# Fitting a minibinder to a helix of an MqsR family toxin

The surface in question is an exposed, largely hydrophobic helix and the loop that follows it, on a type II toxin-antitoxin system MqsR family toxin from Bacillales. A 68-residue helical minibinder covers it. Every structure and binding effect described here is predicted by computer, not measured.

Target: MNLHQNKDVVLWKIILSVILQGRDQVRNASKDEINHFLKRFRKYMHKPHNFRFVRREFDFTMLGLTLVQAKSIVSTLKYTDYYKGPSPDHNGDGTDIWVFGKLIDGEMAYIKLKISNDGLCKCLSFKPAEKPMLLPYKK

Starting binder: SYRERQRPLLKRMLRAMADPGATDEEQAAAVRDVARGVSPDVARALQRQAERTKGNPAMMRELLAELQ

A model of the two together, with the target as the first chain:
Amino acid sequence: MNLHQNKDVVLWKIILSVILQGRDQVRNASKDEINHFLKRFRKYMHKPHNFRFVRREFDFTMLGLTLVQAKSIVSTLKYTDYYKGPSPDHNGDGTDIWVFGKLIDGEMAYIKLKISNDGLCKCLSFKPAEKPMLLPYKK
Amino acid sequence: SYRERQRPLLKRMLRAMADPGATDEEQAAAVRDVARGVSPDVARALQRQAERTKGNPAMMRELLAELQ
Repeated sequence: MNLHQNKDVVLWKIILSVILQGRDQVRNASKDEINHFLKRFRKYMHKPHNFRFVRREFDFTMLGLTLVQAKSIVSTLKYTDYYKGPSPDHNGDGTDIWVFGKLIDGEMAYIKLKISNDGLCKCLSFKPAEKPMLLPYKK
Repeated sequence: SYRERQRPLLKRMLRAMADPGATDEEQAAAVRDVARGVSPDVARALQRQAERTKGNPAMMRELLAELQ
């Protein structure tokens, strides 16, 4: 009997079981999930009157941006800008919140987005990041 | 869903580790794909165990058969 191989098989079975019985607790969205959200967000945000900054003049003006510039940046986000989400909006309508980070003239912007149940695109935050953001898909 | 993503990734990882023709990088990439979807503690255990059992395709085939 090879005790080394027995120990390794047992440990493997434990690891596989933990993975298969696990849940989405601390994980990144896949590239496909992020791209699907961004494509859908861009599609809806270009409809008339269908994009809104929720915390206007306090957020993006700290980065030296106009509203038009901030909206343009949101429309150009890529999966490499992804930080975290989806996360259900428990304090709102329960739809998912997505967070992105974008370097703008040497300053990291924290950008929080959602599409509400009625299809309205909302930018919930667009402000200088308070802490360094490690972006999972940025090289 | 999580399970729909992770089960195929686990099967792909075990196939790559059971394949004598797979390169070290192909195997490592398959392990990383699984690790990306789990907690940091589980990811570390997975990567450590994969490295420890590298080069044992018979063990990987046995594990793959049980993943049904």

The target's helix presents W12, I15, L16, I19 and L20, with acidic D8 toward one end and D24 in the loop beyond the other. Mutations are always in the binder, and each variant is built from and compared with the working design, the best so far.

## The two ends of the target helix

Does R7W give the binder better predicted affinity than the starting design has?

Prediction: yes, better affinity. Both side chains rest on the target's L20 from helix 1, but tryptophan offers a broad, uncharged face that plausibly suits leucine better. Elsewhere, the binder's R3, V34 and S39 pick up the target's K131, I19 and D24, respectively. R7W enters the working design.

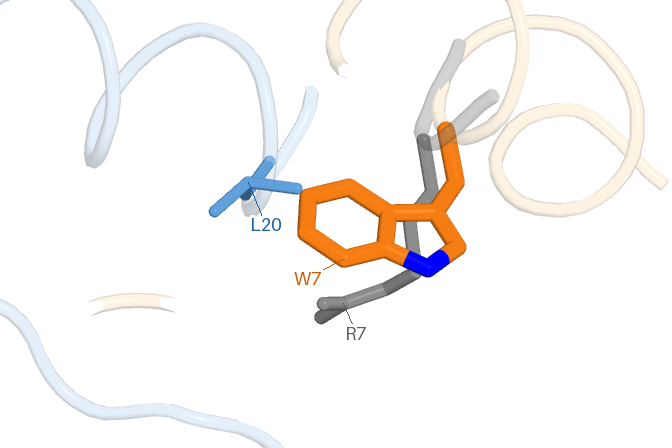
R7W beside the target's L20, with the old side chain gray, the new one orange and target residues blue. Each close-up shows one of several predicted models, with close polar atoms joined by dashes; only those that persist from model to model count as bonds in the text.

Does the R3E/T53M/M59L/E62K variant outperform the working design at predicted binding?

Prediction: yes, it outperforms. E3 turns a like-charge encounter with the target's K131 into a salt bridge. M53 trades threonine's hydrogen bond to target W12 for packing across D8, V9 and W12. L59 keeps the target's V9 but leaves D8, and K62 newly hydrogen-bonds to the backbone of target K139. The binder's W7 also reaches K131, P132 and the L20 backbone, while its E66 loses a salt bridge to K13. No single mutation can take the credit, and all four carry forward.

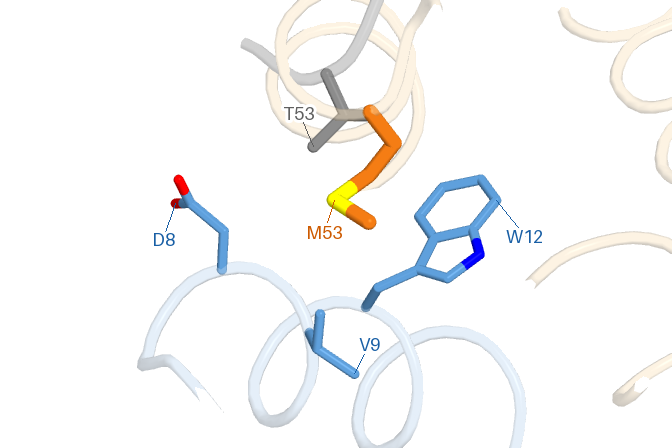
T53M with the target's D8, V9 and W12.

## The face formed by W12, I15 and I19

Is predicted binding worse or better with L46I?

Prediction: neither; essentially unchanged. From helix 3, isoleucine covers the target's W12, I15 and I19 just as leucine does, so the different branching seems to matter little. L46 stays.

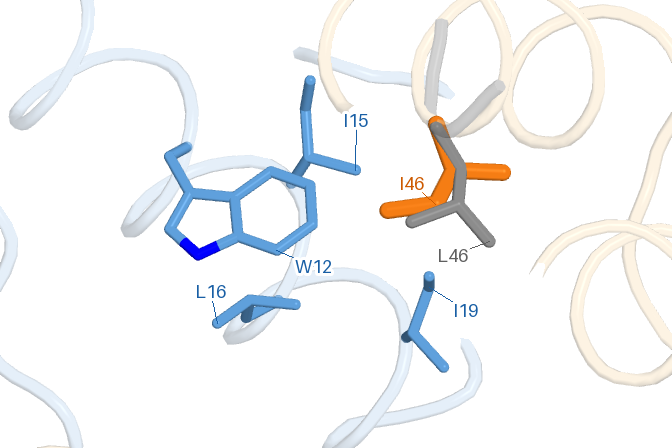
L46I among the target's W12, I15, L16 and I19.

Does M17F/V38I/S39R/E66P improve on the working design's predicted affinity?

Prediction: no, far poorer affinity. The model cannot place this variant reliably, so only the old contacts offer clues. M17 lies against the target's W12, V38 against I19, and S39 hydrogen-bonds to the D24 backbone. Bulkier replacements may crowd these spots, and proline may disrupt helix 4 where E66 skims the target.

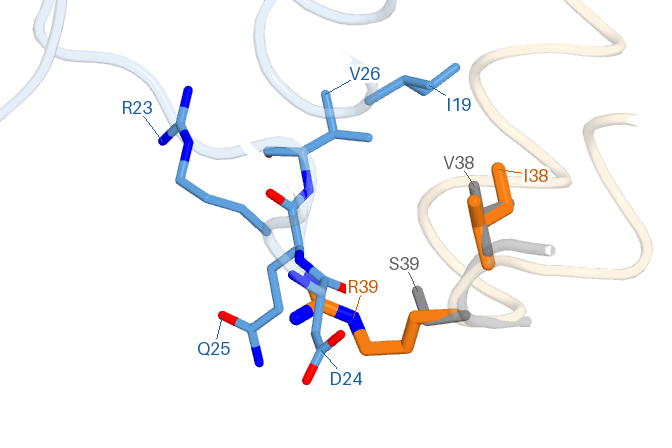
S39R and V38I, overlaid on the earlier pose, near the target's I19 and R23 to V26.

Does the L10V variant outperform the working design at predicted binding?

Prediction: yes, it outperforms. Leucine in helix 1 reaches the target's L16, I19 and L20, whereas valine touches only L20. The contacts don't explain the gain, though a shorter side chain might let its neighbors settle more comfortably. V10 is kept.

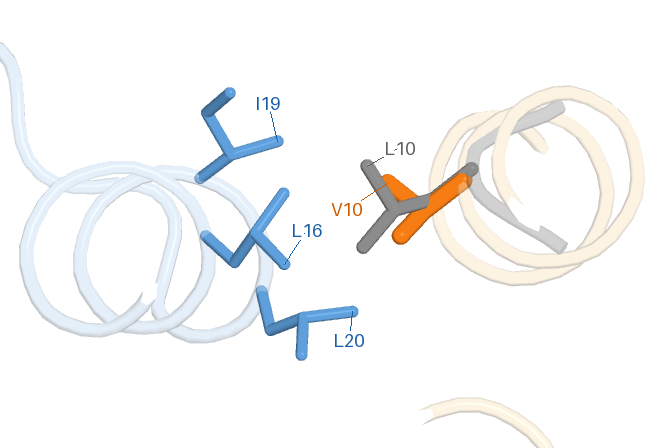
L10V beside the target's L16, I19 and L20.

Is predicted binding worse or better with L46V?

Prediction: neither; about the same. Valine is smaller but still meets the target's W12, I15 and I19, suggesting some latitude in size here. The working design retains leucine.

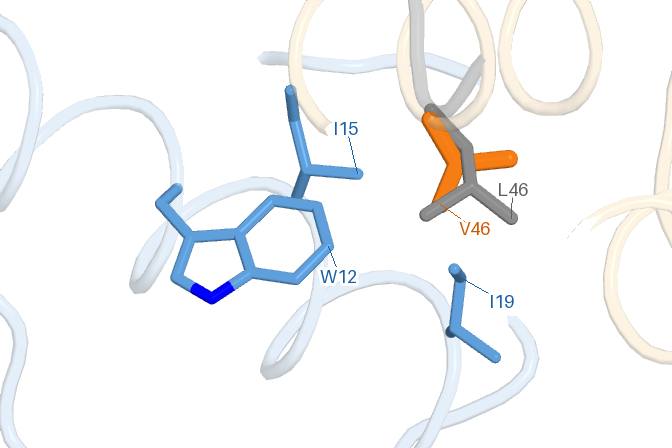
L46V facing the target's W12, I15 and I19.

Does M13K/V38A/L46F/Q49R give better predicted affinity than the working design has?

Prediction: no, much poorer affinity. No dependable complex emerges. Lysine puts a charge where M13 meets the target's W12, alanine shortens the side chain against I19, and phenylalanine adds bulk at the center of the face. Arginine replaces Q49, which hydrogen-bonds to the side chain and backbone of target D8. Any of these could be responsible.

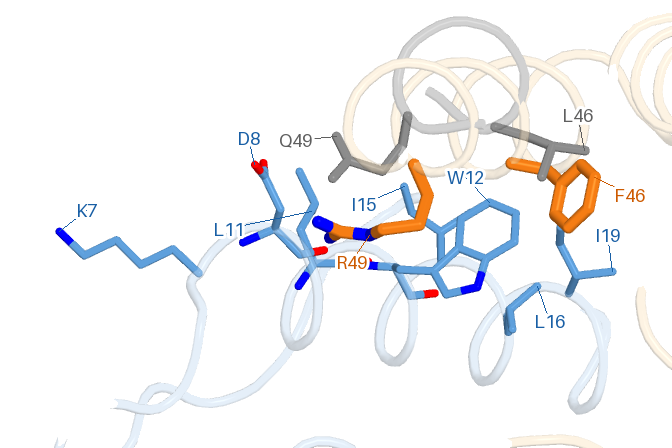
Q49R and L46F, overlaid on the earlier pose, along the target helix from K7 to I19.

Does the L46D variant outperform the working design at predicted binding?

Prediction: no, it underperforms badly. This mutation alone leaves the model without a credible placement. Aspartate would bury a charge among the target's W12, I15 and I19, shedding water with no compensating partner. That probably explains why it fails where isoleucine and valine are tolerated.

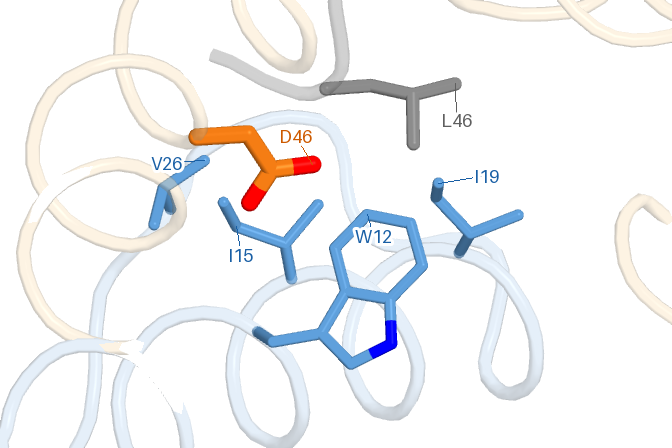
L46D, overlaid on the earlier pose, with the target's W12, I15, I19 and V26.

Is predicted binding worse or better with V10L/M17L/Q49D/L59Y?

Prediction: much worse. L10 regains the target's L16, while L17 and Y59 keep their predecessors' partners, W12 and V9. D49 still touches target W12 and I15, but loses L11 and the hydrogen bonds to D8. Putting one acid near another is a plausible cost, although the variant also undoes the helpful L10V.

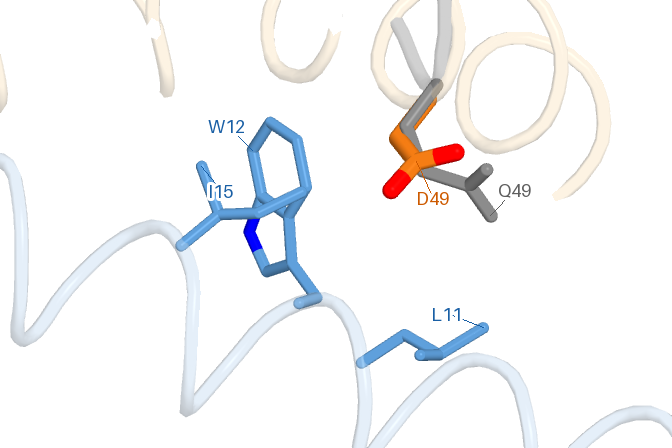
Q49D with the target's L11, W12 and I15.

## Around L20 and the D24 loop

Does L67F raise predicted affinity above the working design's?

Prediction: no, far poorer affinity. Leucine in helix 4 sits against the target's L20, while phenylalanine contacts L134 instead. The binder's Y2 and W7 also lose their hydrogen bonds to the backbones of target I19 and L20. The larger ring apparently unsettles this end of the interface.

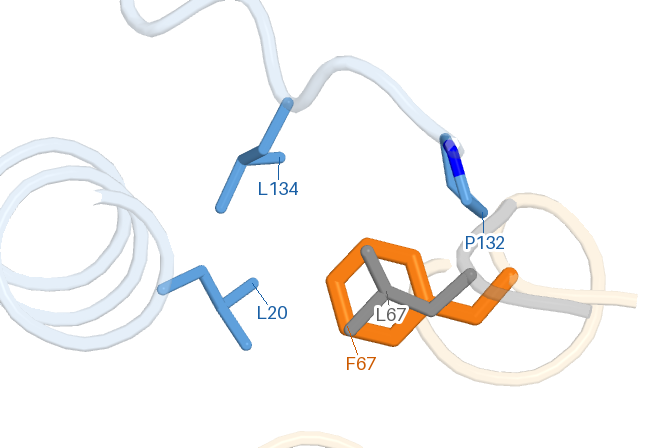
L67F near the target's L20, P132 and L134.

Does the V10I/V38M/V42I/Q49E variant outperform the working design at predicted binding?

Prediction: no, it underperforms by a wide margin. Its binding geometry is too uncertain to read. The valines being enlarged face the target's L20 (V10), I19 (V38), and V18, I19 and D24 to V26 (V42). Glutamate, meanwhile, cannot donate hydrogen bonds to target D8 as glutamine can. Crowding, repulsion or both may be at work.

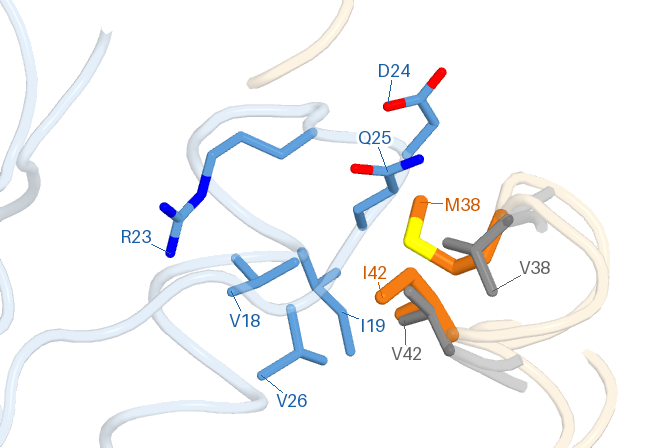
V42I and V38M with the target's V18, I19 and R23 to V26.

Is predicted binding worse or better with S39N?

Prediction: neither; roughly unchanged. Asparagine stays against the target's D24 but lacks serine's hydrogen bond to its backbone, so that bond looks dispensable. S39 remains in the binder's loop.

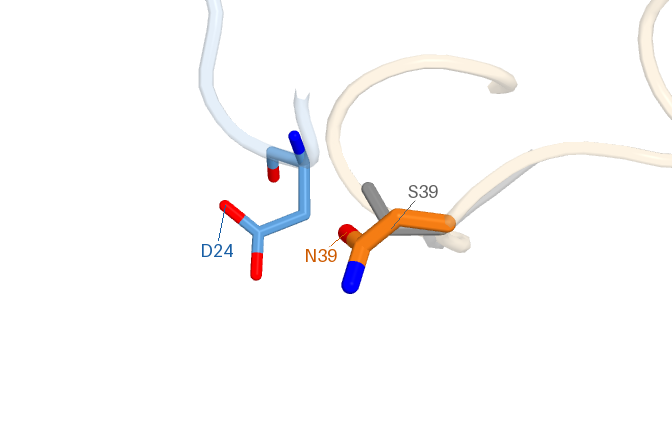
S39N next to the target's D24.

## Helix 3 and its neighbors

Does L46S/M53I/L59E/K62R give better predicted affinity than the working design has?

Prediction: no, far poorer affinity. The model finds no convincing arrangement. Serine takes hydrophobic cover from the target's W12, I15 and I19, and glutamate puts a charge beside V9. Both are reasonable suspects, but neither can be separated from the replacement of M53, which spans target D8, V9 and W12, or of K62, which only grazes K139.

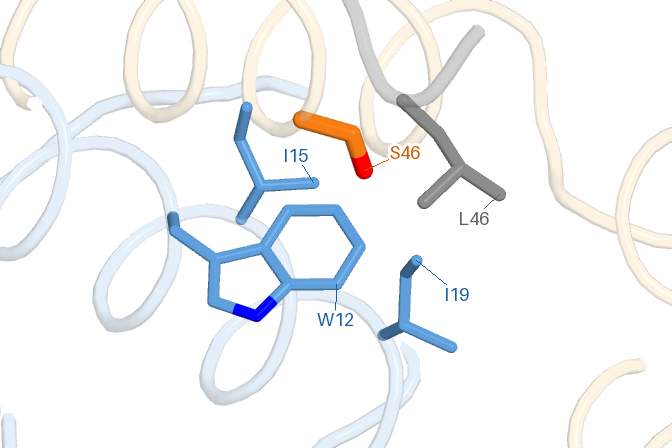
L46S, overlaid on the earlier pose, facing the target's W12, I15 and I19.

Does the R52I/K62R/E66S/Q68A variant outperform the working design at predicted binding?

Prediction: no, it underperforms heavily. I52 still touches the target's D8 but cannot form arginine's salt bridge, and the binder's Q49 loses its hydrogen bond to that side chain too. The other mutated positions have at most marginal contacts before and after. Weaker pairing with D8 is the likeliest explanation, though it is not isolated.

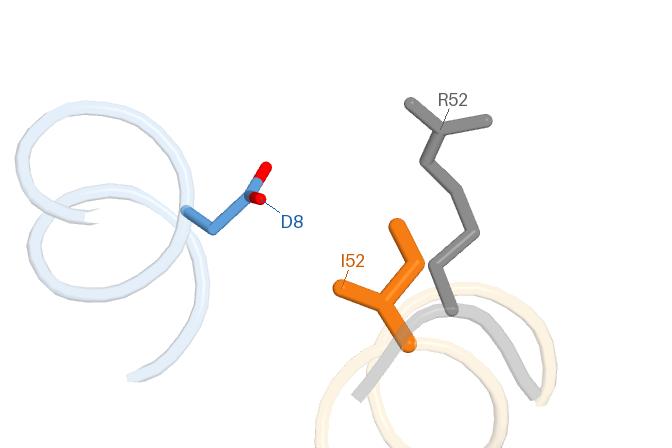
R52I beside the target's D8.

Is predicted binding worse or better with E3R/W7R/S39P/M53T?

Prediction: much worse. Positions 3, 7 and 53 revert to their starting residues, and the binder shifts. R3 forfeits the salt bridge to the target's K131, R7 only brushes L20, and P39 leaves D24. T53 recovers its hydrogen bond to target W12 but loses V9. The result fits the earlier gains without showing which matters most.

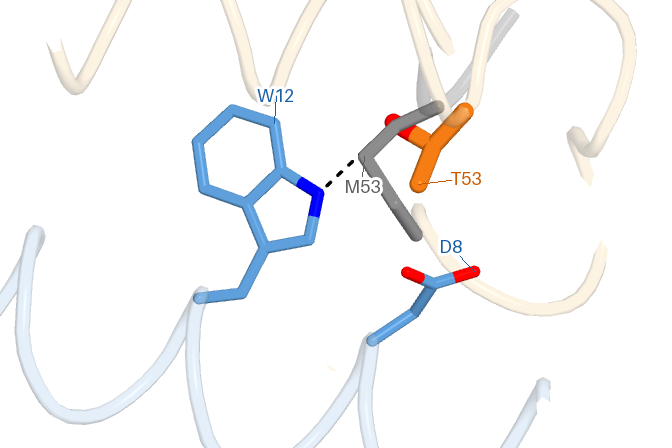
M53T with the target's D8 and W12.

Does A45L give better predicted affinity than the working design has?

Prediction: no, about equal affinity. Leucine keeps alanine's contact with the target's I15 and extends to V26, while the binder's V42 loses touch with V18. There seems to be room here, but no clear reward for filling it. A45 stays.

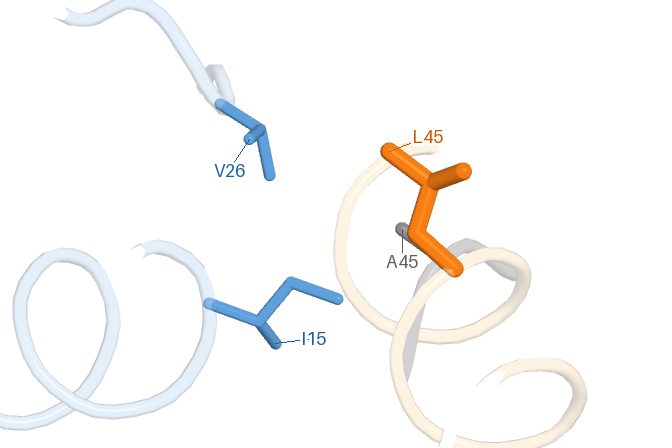
A45L with the target's I15 and V26.

## What this target wants

The best design carries R3E/R7W/L10V/T53M/M59L/E62K. It is predicted to bind far better than the starting design, with a confidently modelled interface.

Final binder: SYEERQWPLVKRMLRAMADPGATDEEQAAAVRDVARGVSPDVARALQRQAERMKGNPALMRKLLAELQ

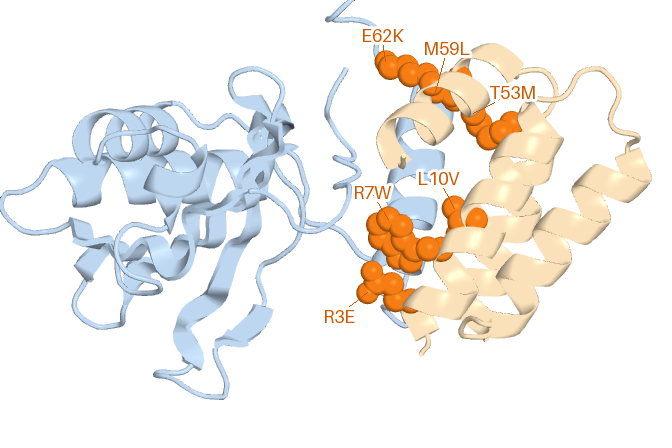
The final complex, with the target pale blue, the binder pale orange and side chains that differ from the start as orange spheres.

The predictions favor hydrophobic cover along the target helix. Binder position 46, over W12, I15 and I19, suits leucine, isoleucine or valine. The binder's M13, M17, M53 and M60 surround target W12, and its V34, V38 and V42 cover I19. Around target L20, single mutations support tryptophan at binder position 7, valine at 10 and leucine at 67.

At the edges, the predictions favor polar complements: Q49 and R52 for the target's D8, and E3 for its K131. That evidence is less direct, because those positions only change alongside others. Binder positions 39 and 45 tolerate asparagine and leucine, respectively.

The clearest things to avoid are aspartate at 46 and phenylalanine at 67. The combined variants also caution against acids at 49, removing the positive charge at 52, and enlarging several tightly placed side chains at once.